User: Which surface of Dictyoglomus MglB does this minibinder cover?

Target: MDEREQLLSLIISLEDQEEIERYLGQFLNESKAKAALLVDKSGTVIGGKGTASQFDFVTISALAAGAFSATQELAKLLGEEEFSLIFHQGKRNHLHISHIEKQVLLLVIFDDSTTLGMVRLFAQKACQNLAEIIKKIREKQKELPQVEIQFGDVEDFFKK

Starting binder: GMSPFDYMIEQGEKALEQLGKILKGDVEEIVEEQKEIFKERMRELEERSDLFSPEALLRISIAILRNALLNVLRKSGGEIKYKIRLKQV

This is the structural model for those sequences.
């Protein structure tokens, strides 16, 4: 059991977050989706717009990052580098996942007021714009010093 | 014994205090605000904990803490000075 997990997160300034959320808002207006979340592979919310459920964006993003990781492992098992489409259809709510620059996810939550085709079309446009922003942010942070924040081993407390 | 939520709240508050000391600015009010938000979010998760597996609860709890730490950084000024490595010991 690994008790010394090291987590690095993309750190987004308020200004960069506002820019990201403007693009997400534009995406929602065009696609008619209910919510869009930009999430890094650690499960950190980079930005979000819209309303999706009674659960907040942090909870959704944490679980979606885990689900994406498992999906990538499954793709590899099947001989695929990744799946070309990741889409979960529910009775009322649907989830589409786009992969940006191999380290960031765009999560789109929508219902039958729009279509997967519309969501995919506008997600492609949004991902192109968001990728440019993410590249700039990573470059600005490349040389920053790291500080370590420690917390105790909580994993054993959640076991039954 | 101590519940996992009580323990996580204790550990998260200590982590937020650590960050506050590192930042050296006038961040005490921000740190205290984020500690209160973190505790509230953990209590909300606890109320709905029967919806999730232990693995999911852990993942969500760590994400809630990470978000609080990032908010301290964002609110402490317009310039991001550090990358944070969150380490479970």
């Amino acid at each position: 059991m690994d008790e010394r997990e090291q987590l690095l997160s993309l750190i987004i300034s308020l200004e960069d977050q506002e820019e990201i959320e403007r693009y997400l808002g534009q995406f929602l207006n065009e696609s008619k989706a209910k919510a869009a979340l930009l999430v890094d592979k650690s499960g950190t919310v980079i930005g979000g717009k819209g309303t999706a459920s009674q659960f907040d964006f942090v909870t959704i993003s944490a679980l979606a990052a885990g689900a994406f990781s498992a999906t990538q492992e499954l793709a590899k098992l099947l001989g695929e580098e990744e799946f070309s489409l990741i889409f979960h259809q529910g009775k009322r709510n649907h989830l589409h996942i786009s992969h940006i620059e191999k380290q960031v996810l765009l999560l789109v939550i929508f219902d039958d007021s729009t279509t997967l085709g519309m969501v995919r079309l506008f997600a492609q446009k949004a991902c192109q714009n968001l990728a440019e922003i993410i590249k700039k942010i990573r470059e600005k942070q490349k040389e920053l010093p790291q500080v370590e924040i420690q917390f105790g081993d909580v994993e054993d407390f959640f076991k039954k | 014994g101590m519940s996992p939520f009580d323990y996580m709240i204790e550990q998260g508050e200590k982590a937020l205090e650590q960050l506050g000391k590192i930042l050296k600015g006038d961040v005490e009010e921000i740190v205290e605000e984020q500690k209160e938000i973190f505790k509230e979010r953990m209590r909300e998760l606890e109320e709905r904990s029967d919806l999730f597996s232990p693995e999911a609860l852990l993942r969500i709890s760590i994400a809630i803490l990470r978000n609080a730490l990032l908010n301290v950084l964002r609110k402490s000024g317009g310039e991001i000075k550090y990358k944070i490595r969150l380490k479970q010991v």

Expert: It covers a largely hydrophobic surface. The binder's final strand pairs with target residues 145 to 151, while its helices meet the target's Phe157 and Phe158, a patch from Phe55 to Leu63, and a loop around Ile11. All structures and binding outcomes here are computed, not measured. Each candidate changes binder residues in the parent, the best design so far, and the contact partners I name belong to the target.

User: Would the binder bind better or worse with asparagine in place of Arg41, valine in place of Leu58 and glutamine in place of Asn67?

Expert: Better, as predicted, so this becomes the parent. Asn41 gains contact with target Phe55, and the longer Gln67 reaches a hydrogen bond to Val45's backbone. Val58 keeps Glu155 and Phe158 but leaves Val154. No single change can take the credit.

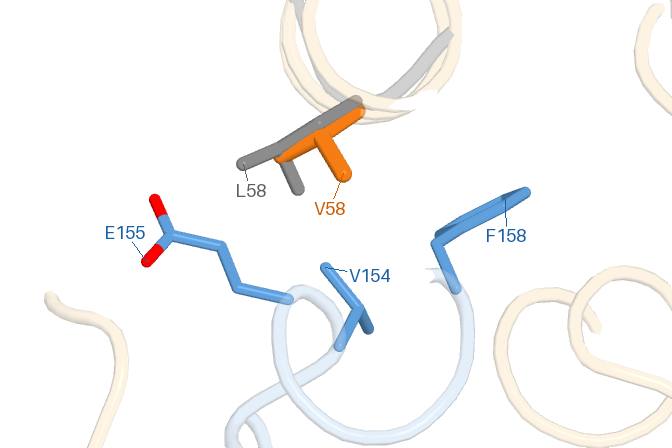
Valine in place of Leu58 near Val154, Glu155 and Phe158, with the old side chain gray, the new one orange and the target blue. Here and below, any dashes link polar atoms that lie close in one sampled model; only those that persist from model to model count as bonds in the text.

User: Could valine in place of Glu44, aspartate in place of Leu70 and proline in place of Arg74 cost the binder some grip?

Expert: Yes, the predicted grip loosens. Val44 still meets target Phe55, but Asp70 only grazes Thr44, where leucine packed. Pro74 loses arginine's hydrogen bonds to Ile12 and Gln17, and may also distort its helix.

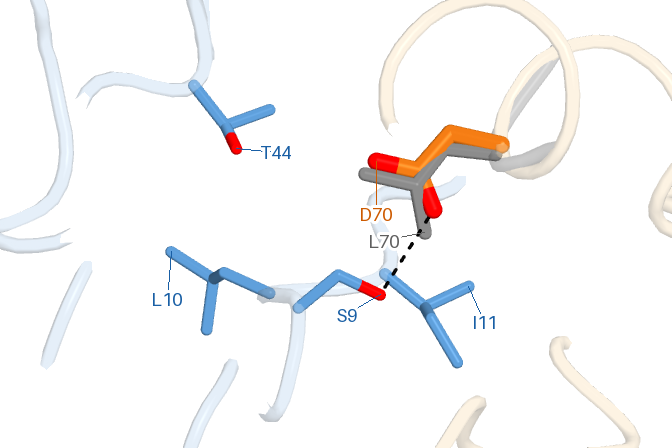
Aspartate in place of Leu70 near target Ser9, Ile11 and Thr44.

User: Hypothetically, would glutamate in place of Ala15, phenylalanine in place of Leu19 and arginine in place of Ala63 make binding worse or better?

Expert: Far worse, in the prediction. Arg63 adds a hydrogen bond to target Ser42, and Phe19 keeps Ile149, but binder Gln11 and Gln18 lose contacts with Gly152 and Ile149. The larger side chains may push the first helix out of position.

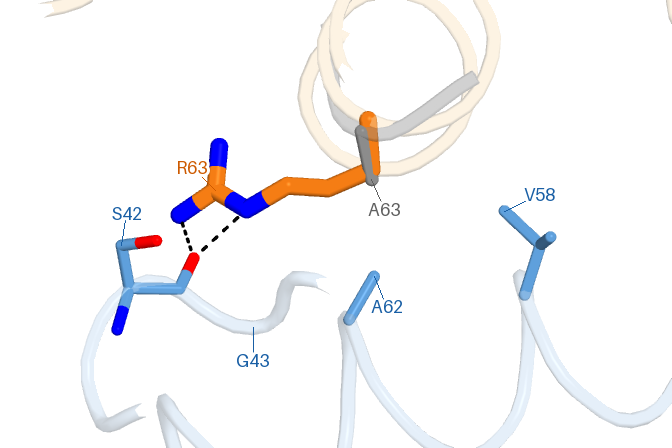
Arginine in place of Ala63 near target Ser42, Gly43 and Ala62.

User: Does it bind better with leucine in place of Phe38, serine in place of Ala56 and proline in place of Ile80?

Expert: Yes, it is predicted to, and this is the new parent. Ile80 touched only target Ile11, whereas Pro80 also meets Ile12 and Ser13, perhaps by stiffening the binder's loop. Leu38 and Ser56 make little or no contact but could help indirectly.

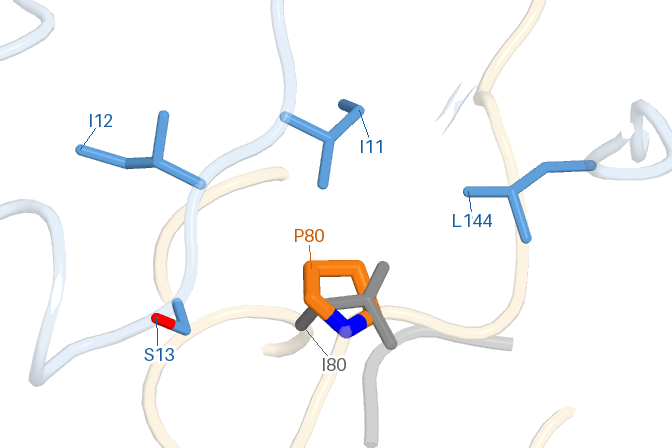
Proline in place of Ile80 near target Ile11, Ile12 and Ser13.

User: True or false: arginine in place of Asn41, leucine in place of Val58 and isoleucine in place of Pro80 would boost affinity.

Expert: False; predicted affinity goes down. With these starting residues restored, positions 41 and 58 keep their partners, but Ile80 trades target Ile12 and Ser13 for Leu144, and binder Gln67 loses packing against Val45 and Val58. The parent's trio seems to matter collectively.

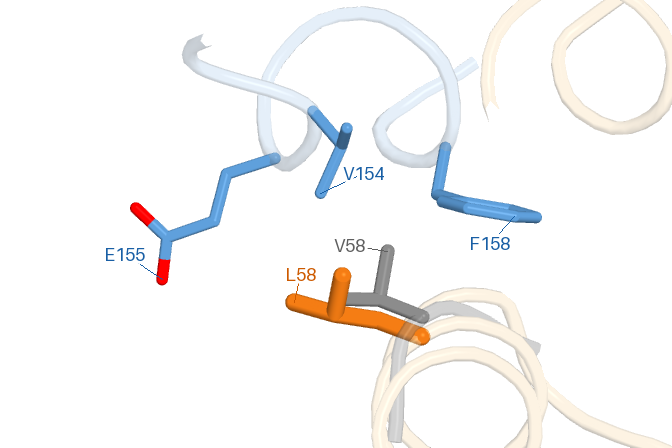
Leucine in place of Val58 near target Val154, Glu155 and Phe158.

User: Would I regret ordering valine in place of Ala63, leucine in place of Ile84 and glutamine in place of Lys87?

Expert: Not really; predicted binding is about level, so the parent stays. Val63 adds packing around target Gly43, and Leu84 keeps Ile149. Gln87 gives up salt bridges to Glu5 and Glu148 but preserves the backbone pairing, which may matter more.

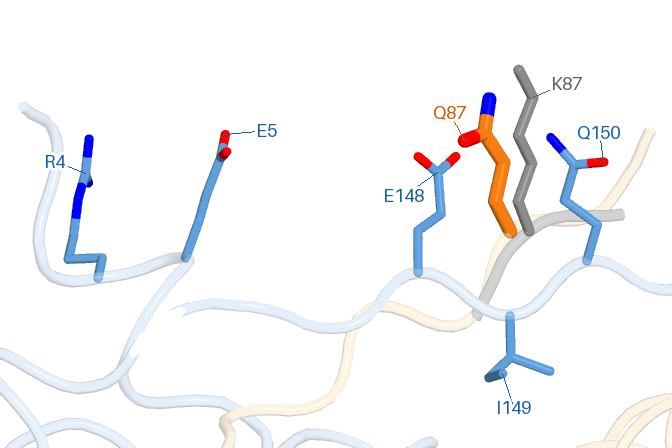
Glutamine in place of Lys87 near target Glu5, Glu148 and Ile149.

User: Would it bind better or worse with valine in place of Ile60, phenylalanine in place of Ile64 and glutamate in place of Gln67?

Expert: Neither; the prediction is similar. Val60 holds target Thr59 and Leu63, and Phe64 fills out contact with Phe55 and Val58. Glu67 swaps the hydrogen bond to Val45 for one to Gln54. Gains and losses may cancel.

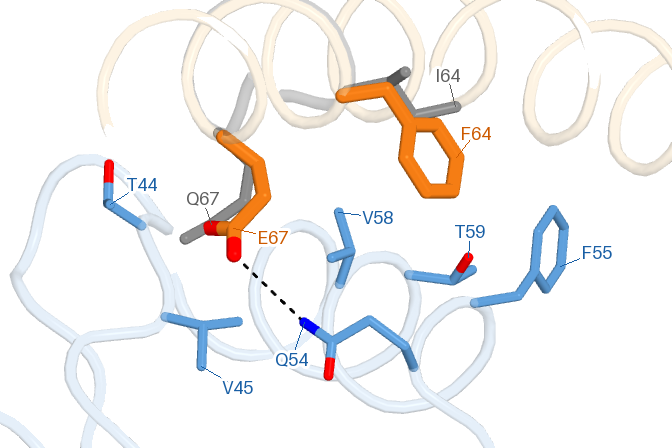
Glutamate in place of Gln67 and phenylalanine in place of Ile64 near target Val45, Gln54, Phe55 and Val58.

User: Could proline in place of Glu44, leucine in place of Arg48 and phenylalanine in place of Val58 loosen its grip?

Expert: Yes, the modelled grip weakens. All three keep their packing partners, but Leu48 cannot form arginine's salt bridge with target Asp56. Proline may also strain the second helix, and the bulky Phe58 may crowd its site.

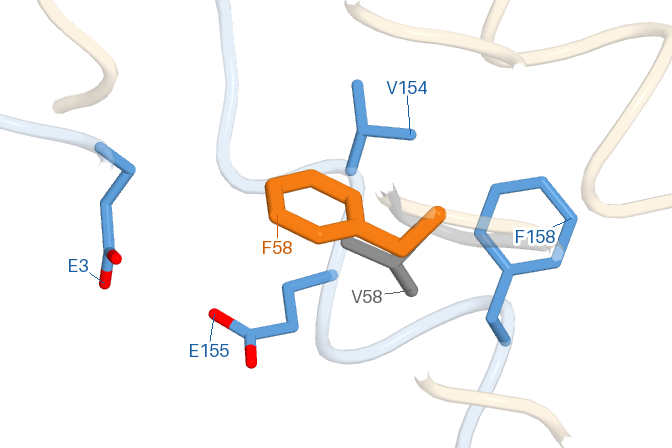
Phenylalanine in place of Val58 near target Val154, Glu155 and Phe158.

User: Would glycine in place of Asn41, methionine in place of Leu70 and serine in place of Lys87 make it a worse binder or a better one?

Expert: Neither, by the prediction. Gly41 only brushes target Phe55, while the hydrophobic Met70 covers Ser9, Ile11 and Thr44 as leucine did. Ser87 replaces the salt bridges with a hydrogen bond to Glu148, leaving the strands paired.

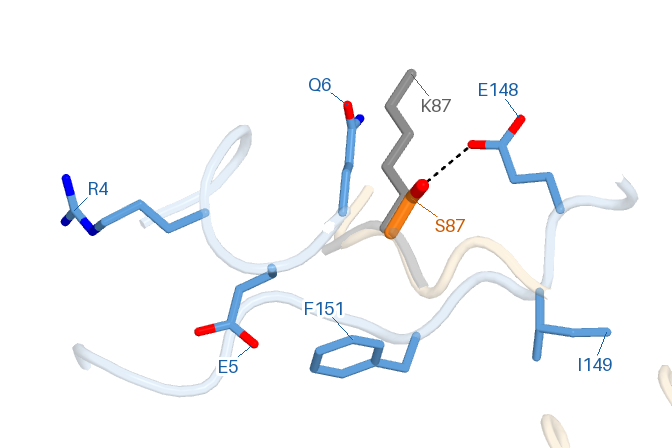
Serine in place of Lys87 near target Glu5, Glu148 and Phe151.

User: Is binding better with threonine in place of Gln18, alanine in place of Phe52 and lysine in place of Leu73?

Expert: No, it is predicted to be worse. The shorter Thr18 loses a hydrogen bond to target Gln150's backbone, Ala52 no longer reaches Thr59 or Leu63, and the charged Lys73 hardly meets the hydrophobic Ile11. Any of these could contribute.

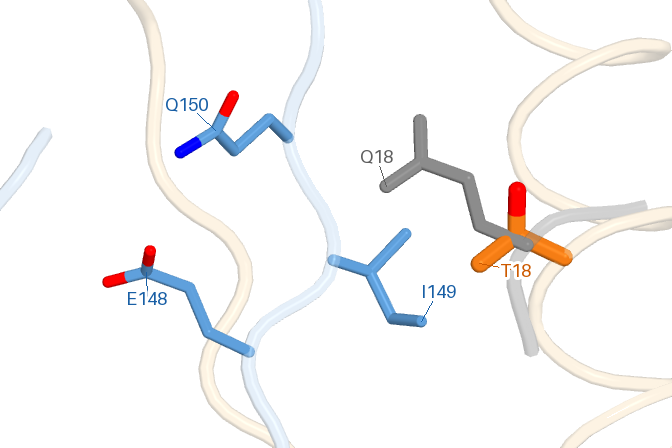
Threonine in place of Gln18 near target Ile149 and Gln150.

User: True or false: lysine in place of Pro54, methionine in place of Leu65 and lysine in place of Gln88 would raise affinity.

Expert: False; computed affinity stays level. Lys54 lies more fully against target Phe158, and Met65 keeps Phe151. Lys88 exchanges hydrogen bonds to Val154 and Glu155 for a salt bridge with Glu155, plausibly an even trade.

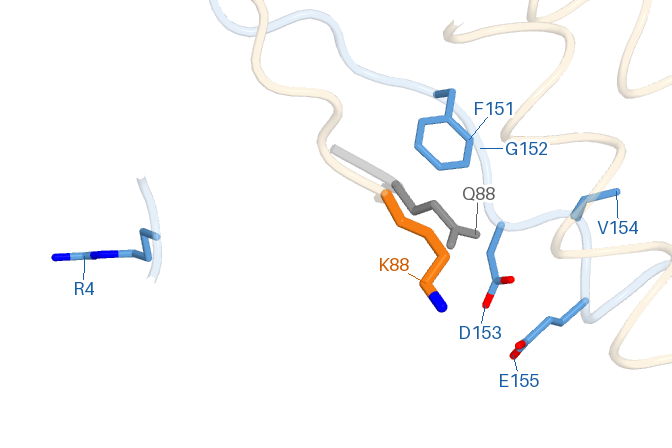
Lysine in place of Gln88 near target Asp153, Val154 and Glu155.

User: Would I regret glutamine in place of Val58, tyrosine in place of Ile62 and leucine in place of Glu79?

Expert: Probably; predicted binding gets worse. Gln58 leaves target Val154 and puts a polar group beside Phe158. Tyr62 keeps Phe151 and Val154 with added bulk, while Leu79 forfeits a salt bridge to Lys140.

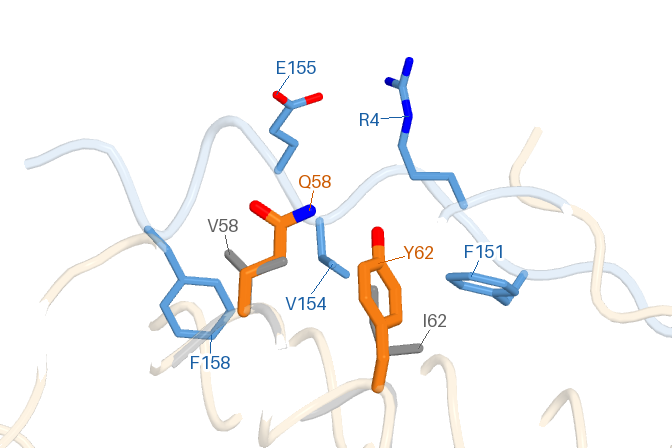
Glutamine in place of Val58 and tyrosine in place of Ile62 near target Phe151, Val154 and Phe158.

User: Would binding be better or worse with alanine in place of Arg48, lysine in place of Glu79 and histidine in place of Tyr82?

Expert: Worse, the prediction suggests. Ala48 loses target Phe55 and Asp56, and Lys79 loses Lys140, which now shares its charge. His82 retains Val147 but not Pro145. The missing salt bridges are plausible causes.

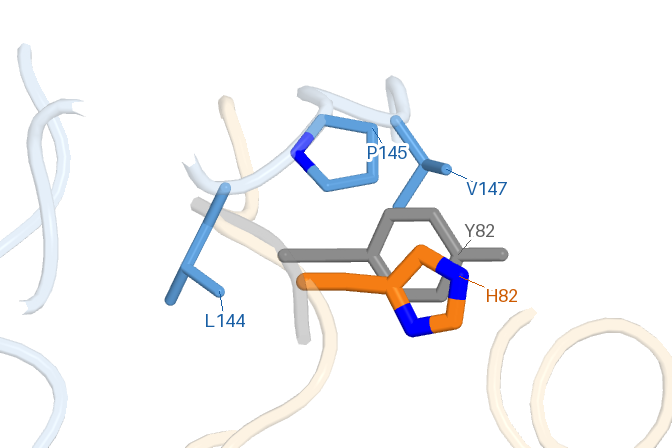
Histidine in place of Tyr82 near target Pro145 and Val147.

User: Could leucine in place of Ile22, leucine in place of Arg74 and methionine in place of Leu86 cost it some grip?

Expert: No, the predicted grip holds. Leu22 still meets target Val147, and Met86 keeps Phe151 though not Ile149. Leu74 loses the hydrogen bond to Val45 but spreads over Ile12, Ser13, Leu14 and Gln17, which may compensate.

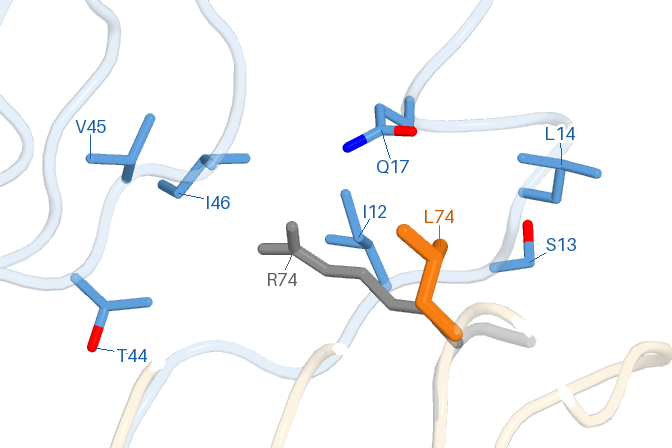
Leucine in place of Arg74 near target Ile12, Leu14, Gln17 and Val45.

User: Hypothetically, would asparagine in place of Pro4, tryptophan in place of Glu44 and histidine in place of Arg85 hurt or help?

Expert: They hurt predicted binding badly. Asn4 adds a hydrogen bond to target Phe157, but His85, though still paired, loses salt bridges to Glu5 and Glu148. Trp44 meets Phe55 and Thr59 while binder Leu45 and Arg48 lose Phe55, suggesting it crowds them out.

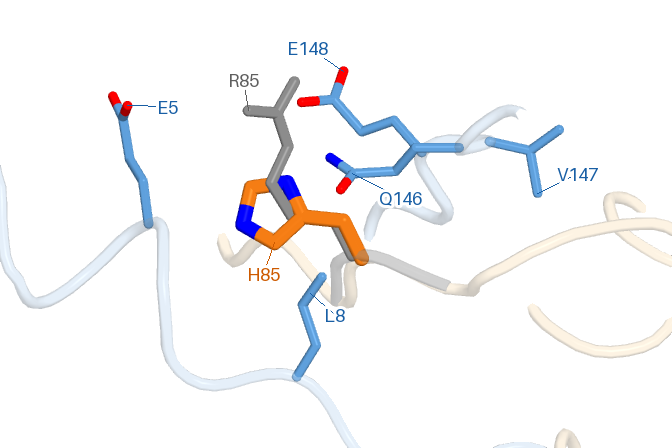
Histidine in place of Arg85 near target Glu5, Leu8 and Glu148.

User: Does it bind better with threonine in place of Ser61, glutamate in place of Lys81 and proline in place of Lys87?

Expert: No, modelled binding is worse. Thr61 adds target Val154, and position 81 stays peripheral. Pro87, lacking an amide hydrogen, loses the backbone bonds to Ile149 and Phe151 along with the salt bridges. Glutamine and serine preserved those bonds, so broken pairing is the likely cause.

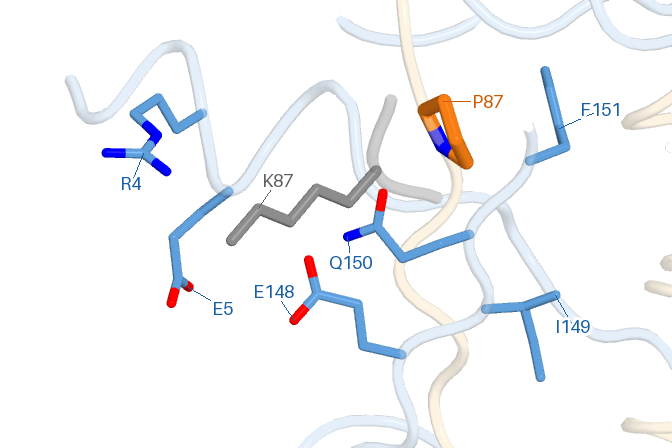
Proline in place of Lys87 near target Glu148, Ile149 and Phe151.

User: True or false: valine in place of Tyr7, arginine in place of Leu65 and asparagine in place of Gln67 would boost affinity.

Expert: False; expected affinity falls. The smaller Val7 keeps target Phe157 but loses Gly152 and Val154, and Asn67 falls short of Val45. Arg65 hydrogen-bonds to Gly152 but brings a charge beside Phe151, which may be costly.

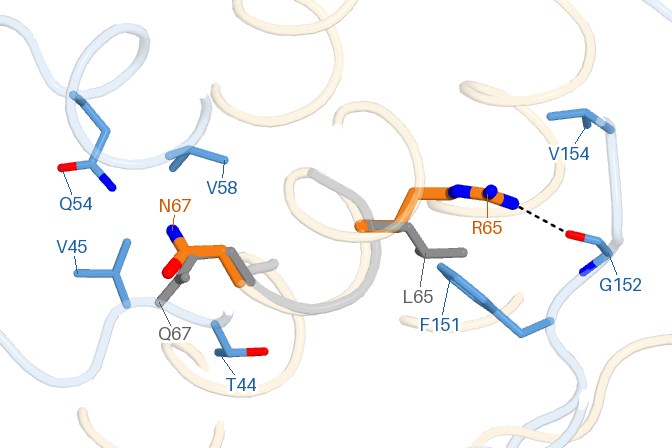
Asparagine in place of Gln67 and arginine in place of Leu65 near target Val45, Phe151 and Gly152.

User: Would I regret ordering isoleucine in place of Arg48, aspartate in place of Leu57 and isoleucine in place of Leu86?

Expert: Probably; predicted binding is far worse. The complex is too uncertain for contacts to explain why. In the parent, Arg48 meets target Phe55 and Asp56, Leu57 meets Phe158, and Leu86 meets Ile149 and Phe151. A charge against Phe158 is one suspect.

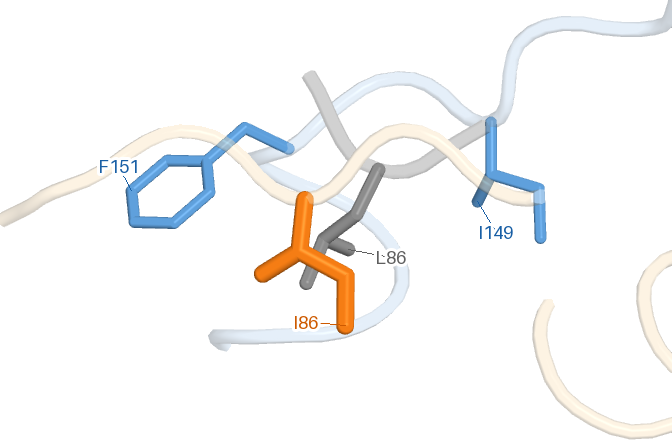
Isoleucine in place of Leu86 near target Ile149 and Phe151.

User: Which design comes out best?

Expert: The fourth candidate, which carries Leu38, Asn41, Ser56, Val58, Gln67 and Pro80. It has a confidently modelled interface and is predicted to bind far better than the start.

Final binder: GMSPFDYMIEQGEKALEQLGKILKGDVEEIVEEQKEILKENMRELEERSDLFSPESLVRISIAILRQALLNVLRKSGGEPKYKIRLKQV

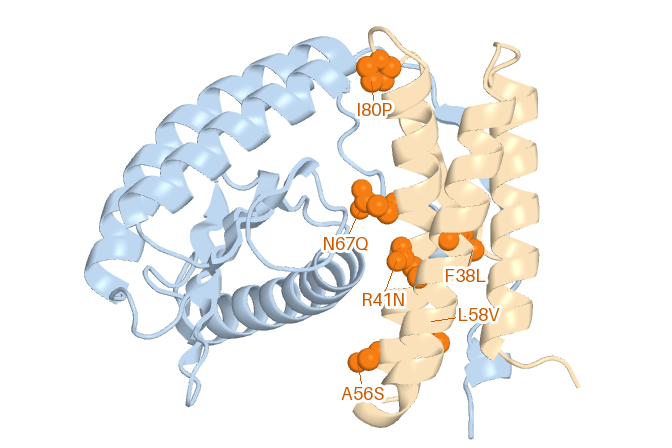
The final complex, with the target pale blue, the binder pale orange and side chains that differ from the start as orange spheres.

User: What does this target want from a binder?

Expert: Changes come in threes, so single-position preferences are inferences. The predictions favor unbroken backbone pairing between binder residues 83 to 89 and target residues 145 to 151. Binder position 87 tolerates lysine, glutamine or serine.

They favor hydrophobic cover: binder Tyr7, Leu57, Val58 and Ile62 around target Val154, Phe157 and Phe158; leucine or methionine at binder positions 65 and 86 against Phe151; and binder Phe52 over Thr59 and Leu63. Around target Ile11, they favor binder Leu73, Pro80 and leucine or methionine at 70.

Among polar contacts, they favor binder Arg48 with target Asp56, Glu79 with Lys140, and Arg85 with Glu5 and Glu148, plus the reach of glutamine or glutamate at binder position 67.

On the binder, they argue against proline at 44, 74 or 87, great bulk at 44, 58 or 63, and charges at the hydrophobic positions 57, 65, 70 and 73.